Mutations in a nanobody directed against an HxlR family regulator

The target was a bacterial transcriptional regulator of the HxlR family, with the sequence: MATQQKSLCPINLALEVFGDRWSLLIVRDMMFAGKRHFREFLQSEEGISSNILTERLGKLVECGVLGKTDDPTHKQKAIYSLTPMGIDLLPVVTQIGIWGRKHTAATKASGAPAAALEKGGPPLQKKMRASLRKAHLGRADTA

The starting nanobody, numbered sequentially along its chain, was: EVQLVESGGGVVQPGGSLRLSCVASRIDFDVLIMAWYRQTPGNQRDWLATILSDGSAVYADSVKGRFTVSRDNAKNTVYLQMNSLRPEDTALYYCRDFFGDYWGQGTLVTVSS

In silico complex, binder last:
Amino acid sequence: MATQQKSLCPINLALEVFGDRWSLLIVRDMMFAGKRHFREFLQSEEGISSNILTERLGKLVECGVLGKTDDPTHKQKAIYSLTPMGIDLLPVVTQIGIWGRKHTAATKASGAPAAALEKGGPPLQKKMRASLRKAHLGRADTA
Amino acid sequence: EVQLVESGGGVVQPGGSLRLSCVASRIDFDVLIMAWYRQTPGNQRDWLATILSDGSAVYADSVKGRFTVSRDNAKNTVYLQMNSLRPEDTALYYCRDFFGDYWGQGTLVTVSS
């Protein structure tokens, strides 16, 4: 019996988590648009279908990027939260945005958050990480 | 669901100043990236400025140096301070969370002599 091991390169392992078209857009919407519910994610400009969104949210919960809390009165209104693992994606989403702004058809308008994040650097990243921890983990942040 | 109410528009002479306000009804407002836009009849909305949760901002070239965006997270409010106004600044002004898909009614600014 051969164990077909996938590459253990950390880049490859990370792409198995978020290397599809939608996972980082969901994370972007949680980090920067405060989206927490299934219906909010469906409203994204990129137009994810409900079938794909269901599968992607399930995958992100299973791998530990997101947590899910059921609404006891409305099962379809489950609340999604970033975990500490998910919040650690902030620099990843930031660098993808910075790269996209510089190398693709992004306009000054569409790239404005990426430009601001690049200018603000590590001090801004620290503040945004603290805000995300407060919003998603319910912690008073001391970092 | 984000609801946004713009206010503070009016009639002003060229060279004048005006301050617009945008109140958002979101409990997690302080994580939102907010933006200002304007629209003239028959044209698409033009992006003006974006402001991050910590107050960092980026501006369109057409308004840089004349307009200043700021926010008060305790009041769920974003402001647009407009100085040195010109007739071409006449437009309907909107705010929105940057990645949102909702447009309010806007607030009208008229710059005329």
């Amino acid at each position: 019996m051969a164990t077909q091991q996938k590459s253990l390169c950390p880049i490859n392992l990370a792409l198995e988590v978020f290397g599809d078209r939608w996972s980082l857009l969901i994370v972007r919407d949680m980090m920067f648009a405060g989206k927490r519910h299934f219906r909010e994610f469906l409203q994204s400009e990129e137009g994810i279908s409900s079938n794909i969104l269901t599968e992607r949210l399930g995958k992100l919960v299973e791998c530990g990027v997101l947590g899910k809390t059921d609404d006891p009165t409305h099962k379809q209104k489950a609340i999604y939260s970033l975990t500490p693992m998910g919040i650690d994606l902030l620099p990843v989403v930031t660098q993808i945005g910075i790269w996209g702004r510089k190398h693709t058809a992004a306009t000054k308008a569409s790239g404005a958050p990426a430009a601001a994040l690049e200018k603000g650097g590590p001090p801004l990243q620290k503040k945004m990480r603290a805000s995300l921890r407060k919003a998603h983990l319910g912690r008073a942040d001391t970092a | 669901e984000v609801q946004l109410v713009e206010s503070g528009g009016g009639v002003v002479q060229p060279g004048g100043s005006l301050r617009l306000s945008c109140v958002a009804s979101r409990i997690d407002f302080d994580v939102l990236i907010m933006a200002w836009y304007r629209q003239t009849p028959g044209n698409q909305r033009d992006w003006l400025a974006t402001i991050l949760s910590d107050g960092s901002a980026v501006y369109a070239d057409s308004v840089k140096g004349r307009f200043t965006v700021s926010r008060d997270n305790a009041k769920n409010t974003v402001y647009l301070q407009m100085n040195s106004l010109r007739p071409e600044d006449t437009a309907l002004y909107y705010c929105r969370d940057f990645f949102g898909d909702y447009w309010g009614q806007g607030t009208l600014v008229t710059v005329s002599s």

All structures and binding outcomes described here were predicted by computation, and none was measured.

The first mutant combined V31N in CDR1 with D101T in CDR3 and was expected to be a weaker binder than its parent, the starting design. V31 had rested against target S131, and D101 against target Q43. In the mutant, which adopted a different pose, N31 had no lasting partner and T101 only grazed target E45. The effects of the two mutations could not be separated.

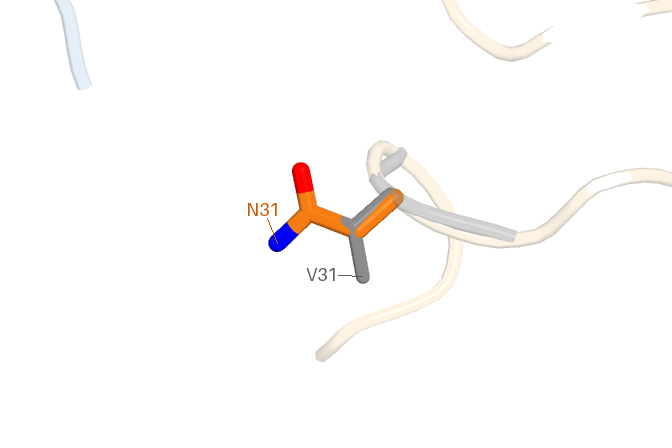
V31N, with the old binder laid onto the new pose, shows the old side chain in gray and the new in orange, while no target residue (blue in these close-ups) is near enough to be drawn. In every panel, a dashed line is a polar contact in that particular model; the text follows the consensus of the predictions, so the two can differ.

Pairing L52G in CDR2 with D101Y gave a large predicted loss. L52 had lain against target A116, L117 and L124, a hydrophobic patch that glycine has no side chain to cover. The mutant could not be placed reliably, however, and the tyrosine that replaced D101 beside target Q43 may also have contributed.

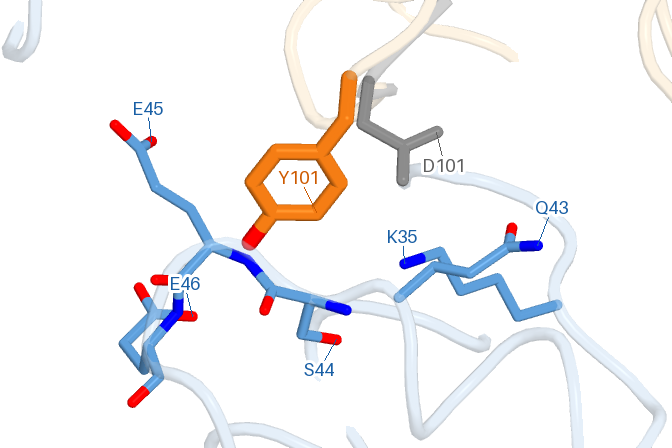
D101Y is overlaid on the parent's pose near target K35, Q43 and E45.

With L52I alone, predicted affinity fell sharply, and no dependable pose emerged. Isoleucine is as hydrophobic as leucine but branches nearer the backbone, which suggested that the patch around target L117 was selective for shape.

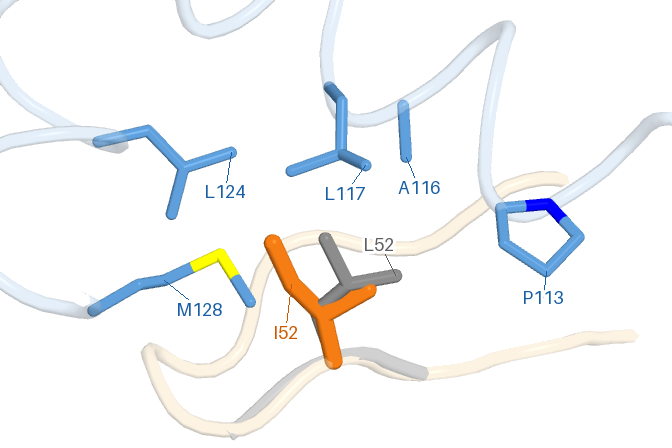
L52I is overlaid on the parent's pose beside target A116, L117 and L124.

The CDR1 mutation L32G was predicted to diminish binding greatly. L32 had covered target A33, and the mutant's placement was uncertain. Glycine presumably removed that nonpolar contact and may also have loosened the loop.

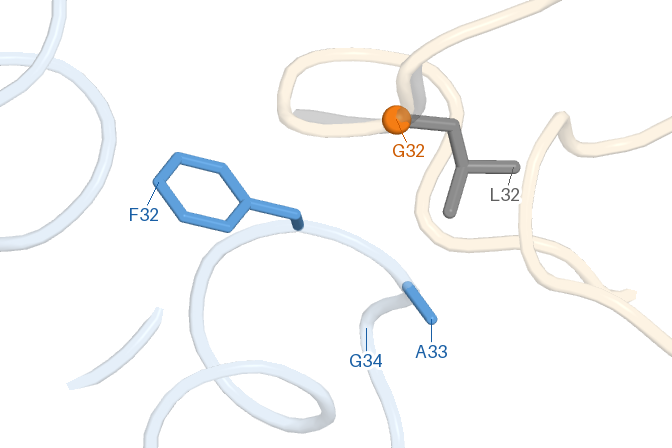
L32G is superimposed on the parent's pose next to target F32, A33 and G34.

T50S, in CDR2, was expected to make a much weaker binder. T50 had sat against target A112, and the serine mutant yielded no trustworthy complex. Serine keeps the hydroxyl but lacks the methyl group, so that small nonpolar surface may have mattered.

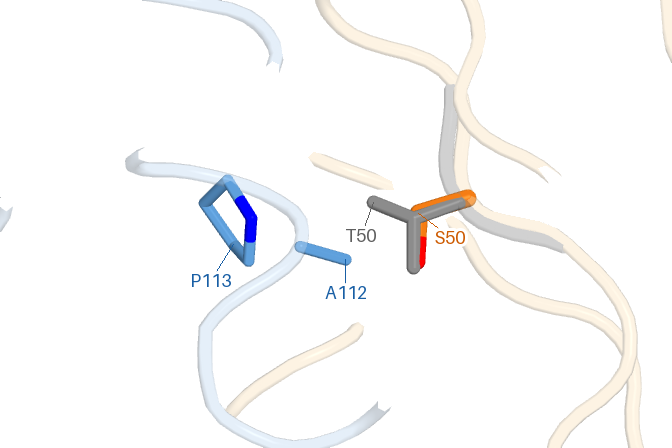
T50S is overlaid on the parent's pose by target A112 and P113.

Predicted affinity fell with F99M in CDR3. F99 had contacted target R28, F32 and P113, whereas methionine reached only the first two. The pose shifted, and binder R26 lost its hydrogen bond to the backbone of target G34, while binder L32 and V58 parted from target A33 and A116, respectively. A rigid aromatic ring probably seated the nanobody better than a flexible chain.

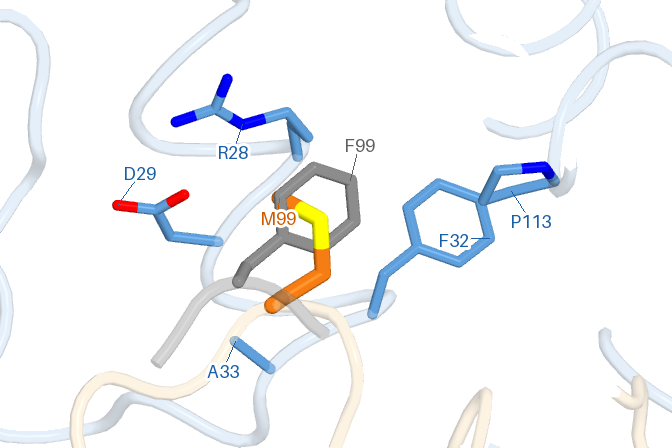
F99M is shown with target R28, F32 and P113.

Together, L32F and I33L in CDR1 brought a large predicted loss. Binder L32 had met target A33, and binder I33 had met target F32 and P113. Both replacements were hydrophobic, so added bulk or altered branching was a plausible cause, but without a credible pose neither could be singled out.

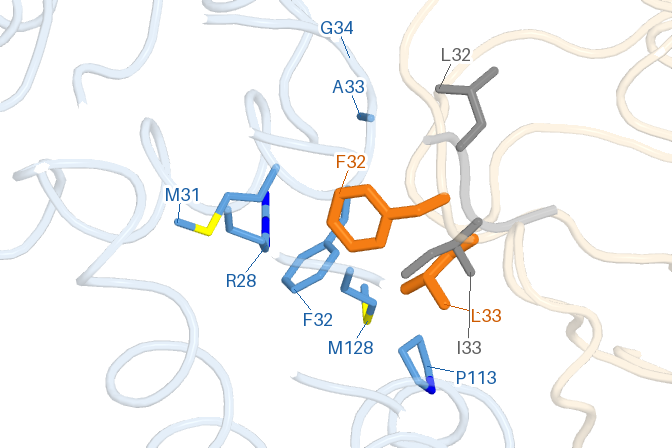
L32F and I33L are overlaid on the parent's pose near target F32, A33 and P113.

V31T was predicted to diminish binding severely, and left the nanobody without a well-defined pose. Threonine resembles valine in shape but replaces a methyl with a hydroxyl. The position may have preferred a nonpolar group, although the contact of V31 with target S131 hardly explained so large an effect.

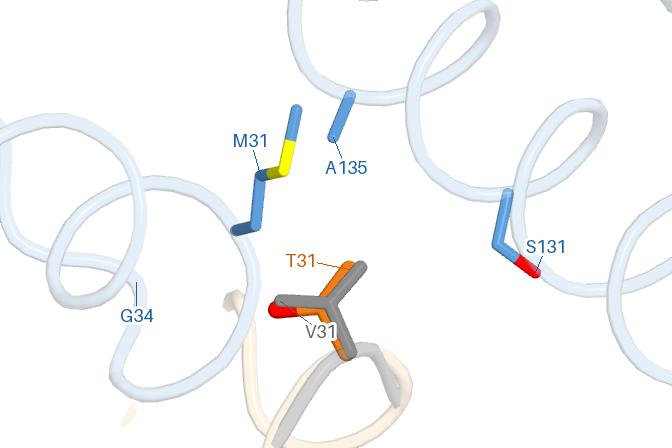
V31T is superimposed on the parent's pose among target M31, G34, S131 and A135.

The CDR2 mutation D54W produced a large predicted gain, and this mutant became the parent. D54 had touched target L124 and K127. Tryptophan kept both contacts, extended to M128, and formed hydrogen bonds with S131 and the K127 backbone. Nearby, binder S56 gained a hydrogen bond to the backbone of target A116, and the backbone of binder A57 gained one to target K119. The broad indole ring, which can also donate a hydrogen bond, appeared well suited to this largely nonpolar helical face.

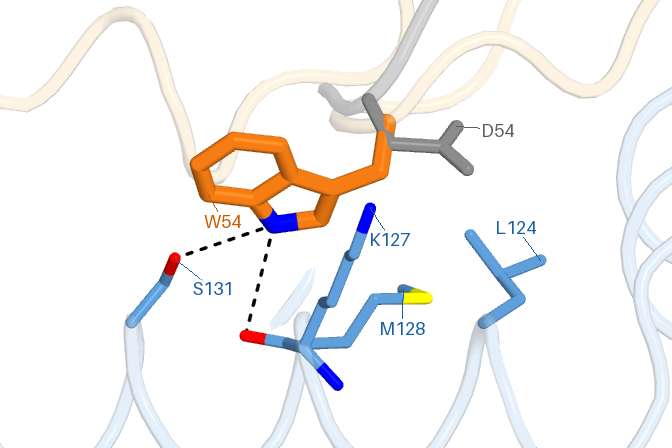
D54W is shown against target L124, K127, M128 and S131.

The mutant carrying S56N and Y59I, both in CDR2, was expected to be a weaker binder. N56 leaned on target L124 instead of bonding to the A116 backbone, and I59 lacked even the faint contact of Y59 with target K108. Binder L52 exchanged target L124 for P113, and the bond from binder A57 to target K119 disappeared. Losing the two hydrogen bonds may have accounted for the decline.

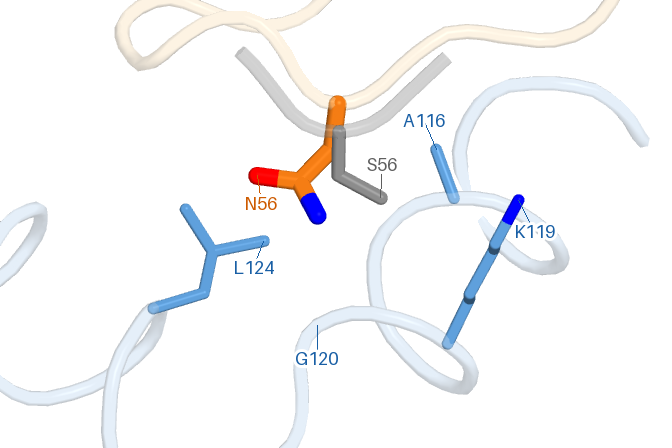
S56N is shown with target A116, K119 and L124.

R26Y in CDR1 with V58T in CDR2 also gave a predicted loss. Tyrosine did not maintain the hydrogen bond from R26 to the backbone of target A33. The more polar T58 only brushed target A112, A115 and A116, where valine had fitted closely. Binder D28 reached target A135, but binder L52 and F99 lost contact with target L124 and P113, respectively.

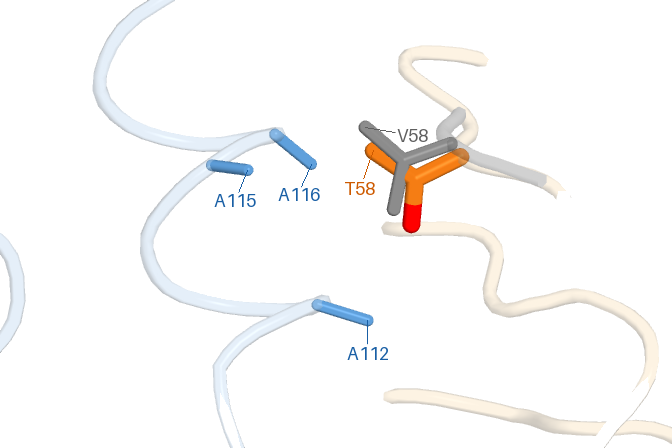
V58T is shown facing target A112, A115 and A116.

Predicted affinity rose with D30E in CDR1 and D101N, and both were carried forward. D30 had scarcely reached target S131, whereas the longer glutamate formed a hydrogen bond with it. N101 gave up the aspartate's salt bridge with target K35 and its contact with Q43, but binder R96 gained a salt bridge with target E45. Removing a negative charge near E45 may have favored that pairing, though neither mutation was tested alone.

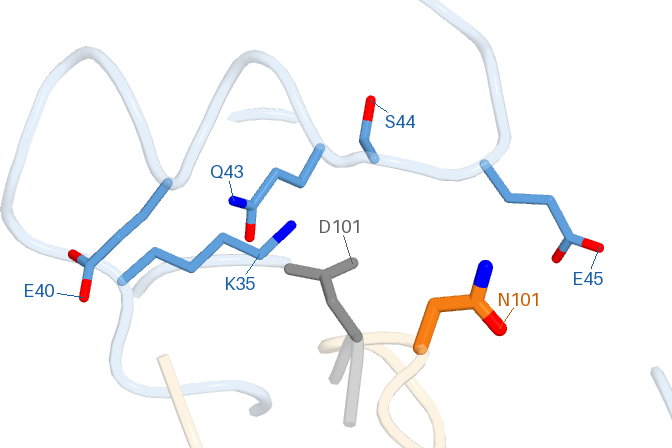
D101N is shown near target K35, Q43 and E45.

V31L and L32V together were predicted to boost binding, and this mutant became the next parent. V31 had by then made only marginal contact with target M31, F32 and G34, while leucine settled against target S131 and L132. V32 preserved the contact with target A33, although binder R26 no longer touched target G34. The longer nonpolar reach at position 31 was a likely, but not isolated, source of the gain.

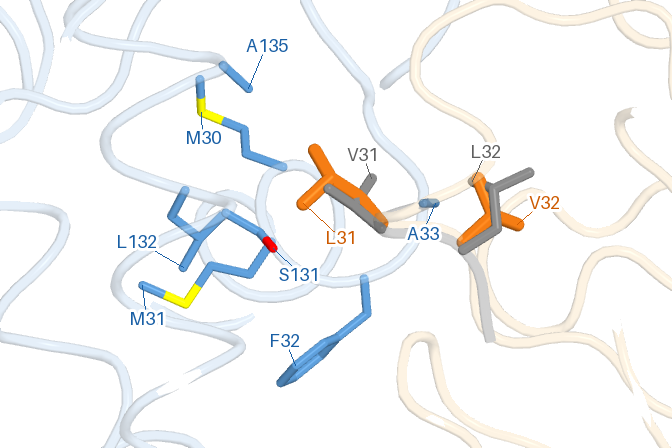
V31L and L32V are shown with target A33, S131 and L132.

Combining L52Y with F99M led to a steep fall in predicted affinity, and no convincing pose was found. Tyrosine may have been too large for the site of L52 against target A116 and L117. Methionine also removed the ring that had engaged target R28, F32 and P113, a change already unfavorable in the starting design.

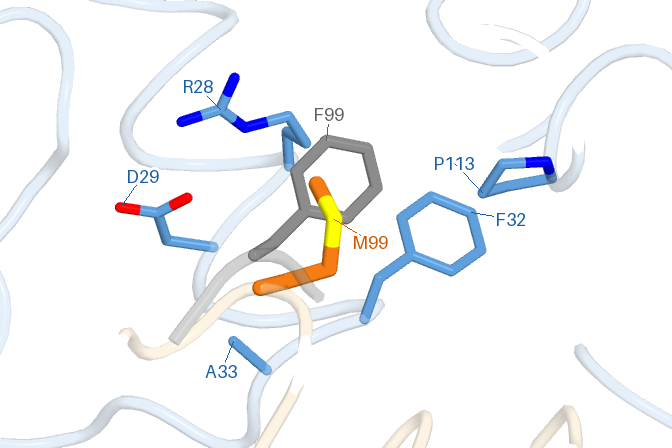
F99M is shown in close-up with target R28, F32 and P113.

The CDR3 pair R96K and F99M was expected to give a weaker binder. Despite retaining the charge, the shorter lysine did not sustain the salt bridge with target E45. M99 touched target R28, F32 and A33, but lost P113 and the backbone hydrogen bond to K35. Binder L52 picked up target P113, while binder R26 lost a salt bridge with target E40.

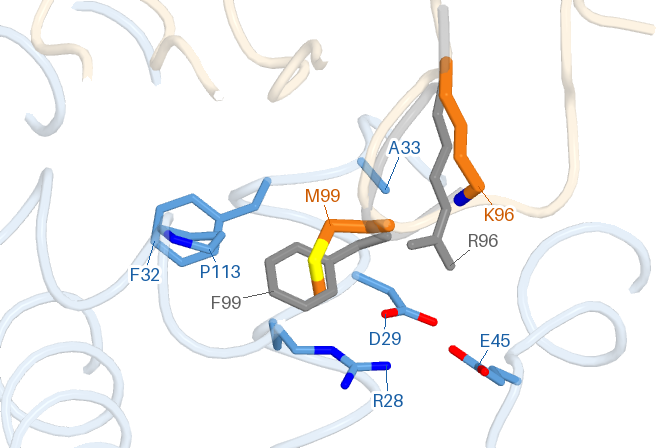
R96K and F99M are shown among target R28, F32, E45 and P113.

A predicted loss followed W54E with F99R. E54 still touched target L124 and M128, but lacked the tryptophan's contact with K127 and bond to S131. R99 formed salt bridges with target E45 and E46, yet left F32 and P113 and brought its positive charge close to R28. Binder F98 moved from target S110 to R28 and F32, binder L31 reached target A135, and binder R26 and E30 lost their bonds to target E40 and S131. The new charge pairs apparently did not compensate for the loss of both aromatic rings.

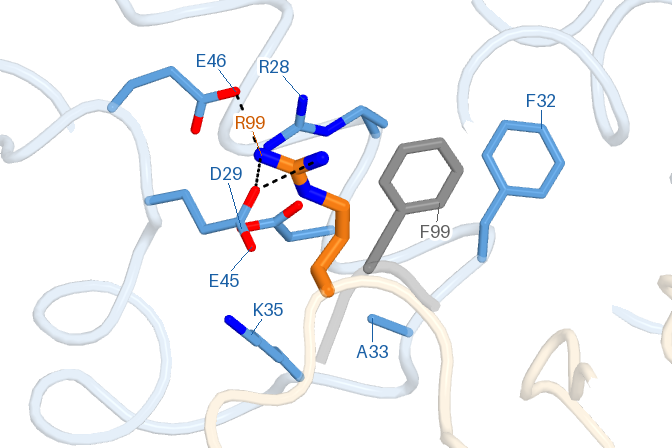
F99R is shown with target R28, F32, E45 and E46.

S53R and V58L, both in CDR2, were predicted to diminish binding greatly. S53 had lain at the fringe of target M128, whereas arginine formed a hydrogen bond with S131. Binder E30 and W54 both lost their bonds to that serine, suggesting competition, although W54 rested against it. L58 kept target A112 and A115 but not A116, and the salt bridge from binder R26 to target E40 was lost.

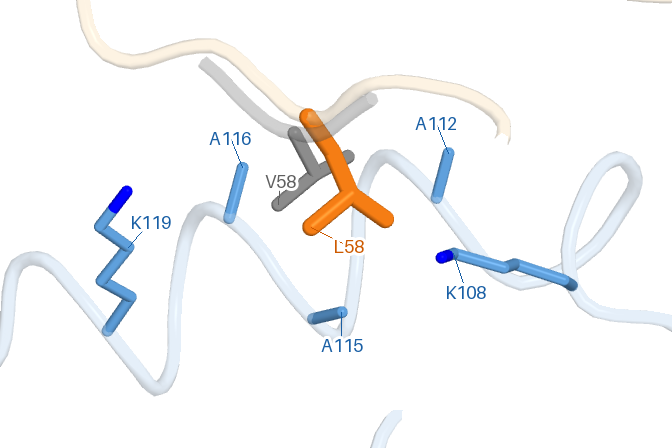
V58L is shown beside target A112, A115 and A116.

The best design overall carried D30E, V31L, L32V, D54W and D101N. It had a confidently modelled interface and was expected to be a much stronger binder than the starting nanobody. Its sequence was: EVQLVESGGGVVQPGGSLRLSCVASRIDFELVIMAWYRQTPGNQRDWLATILSWGSAVYADSVKGRFTVSRDNAKNTVYLQMNSLRPEDTALYYCRDFFGNYWGQGTLVTVSS

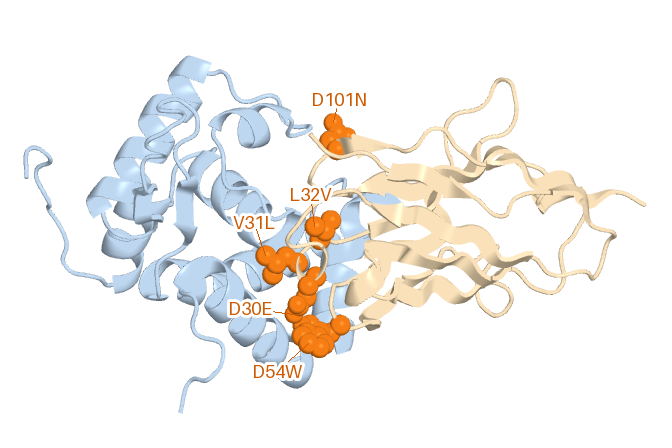
The final complex is shown with the target in pale blue, the binder in pale orange and the side chains that differ from the start as orange spheres.

The predictions favored a closely fitted, largely nonpolar interface. On the binder, tryptophan at 54 gave the clearest gain, covering target L124, K127 and M128. Leucine at 52, threonine at 50 and valine at 58 suited the helix from target A112 to L117, with framework W47 alongside. Phenylalanine at 99 and isoleucine at 33 met target F32 and P113, supported by binder F98, while leucine at 31 and a modest aliphatic residue at 32 suited target L132 and A33, respectively.

Around this core, the favored design had hydrogen bonds from binder E30 and W54 to target S131 and from binder S56 and A57 to target A116 and K119. Binder R26, D61 and R96 formed salt bridges with target E40, K108 and E45, respectively, with a neutral asparagine at 101. The predictions argued against polar residues at 31, glycine at 32, replacing either aromatic ring at 54 or 99, and even conservative changes at 50 and 52. Less certainly, since they came from paired mutations, they also disfavored crowding target S131 from position 53 and placing a positive charge beside target R28.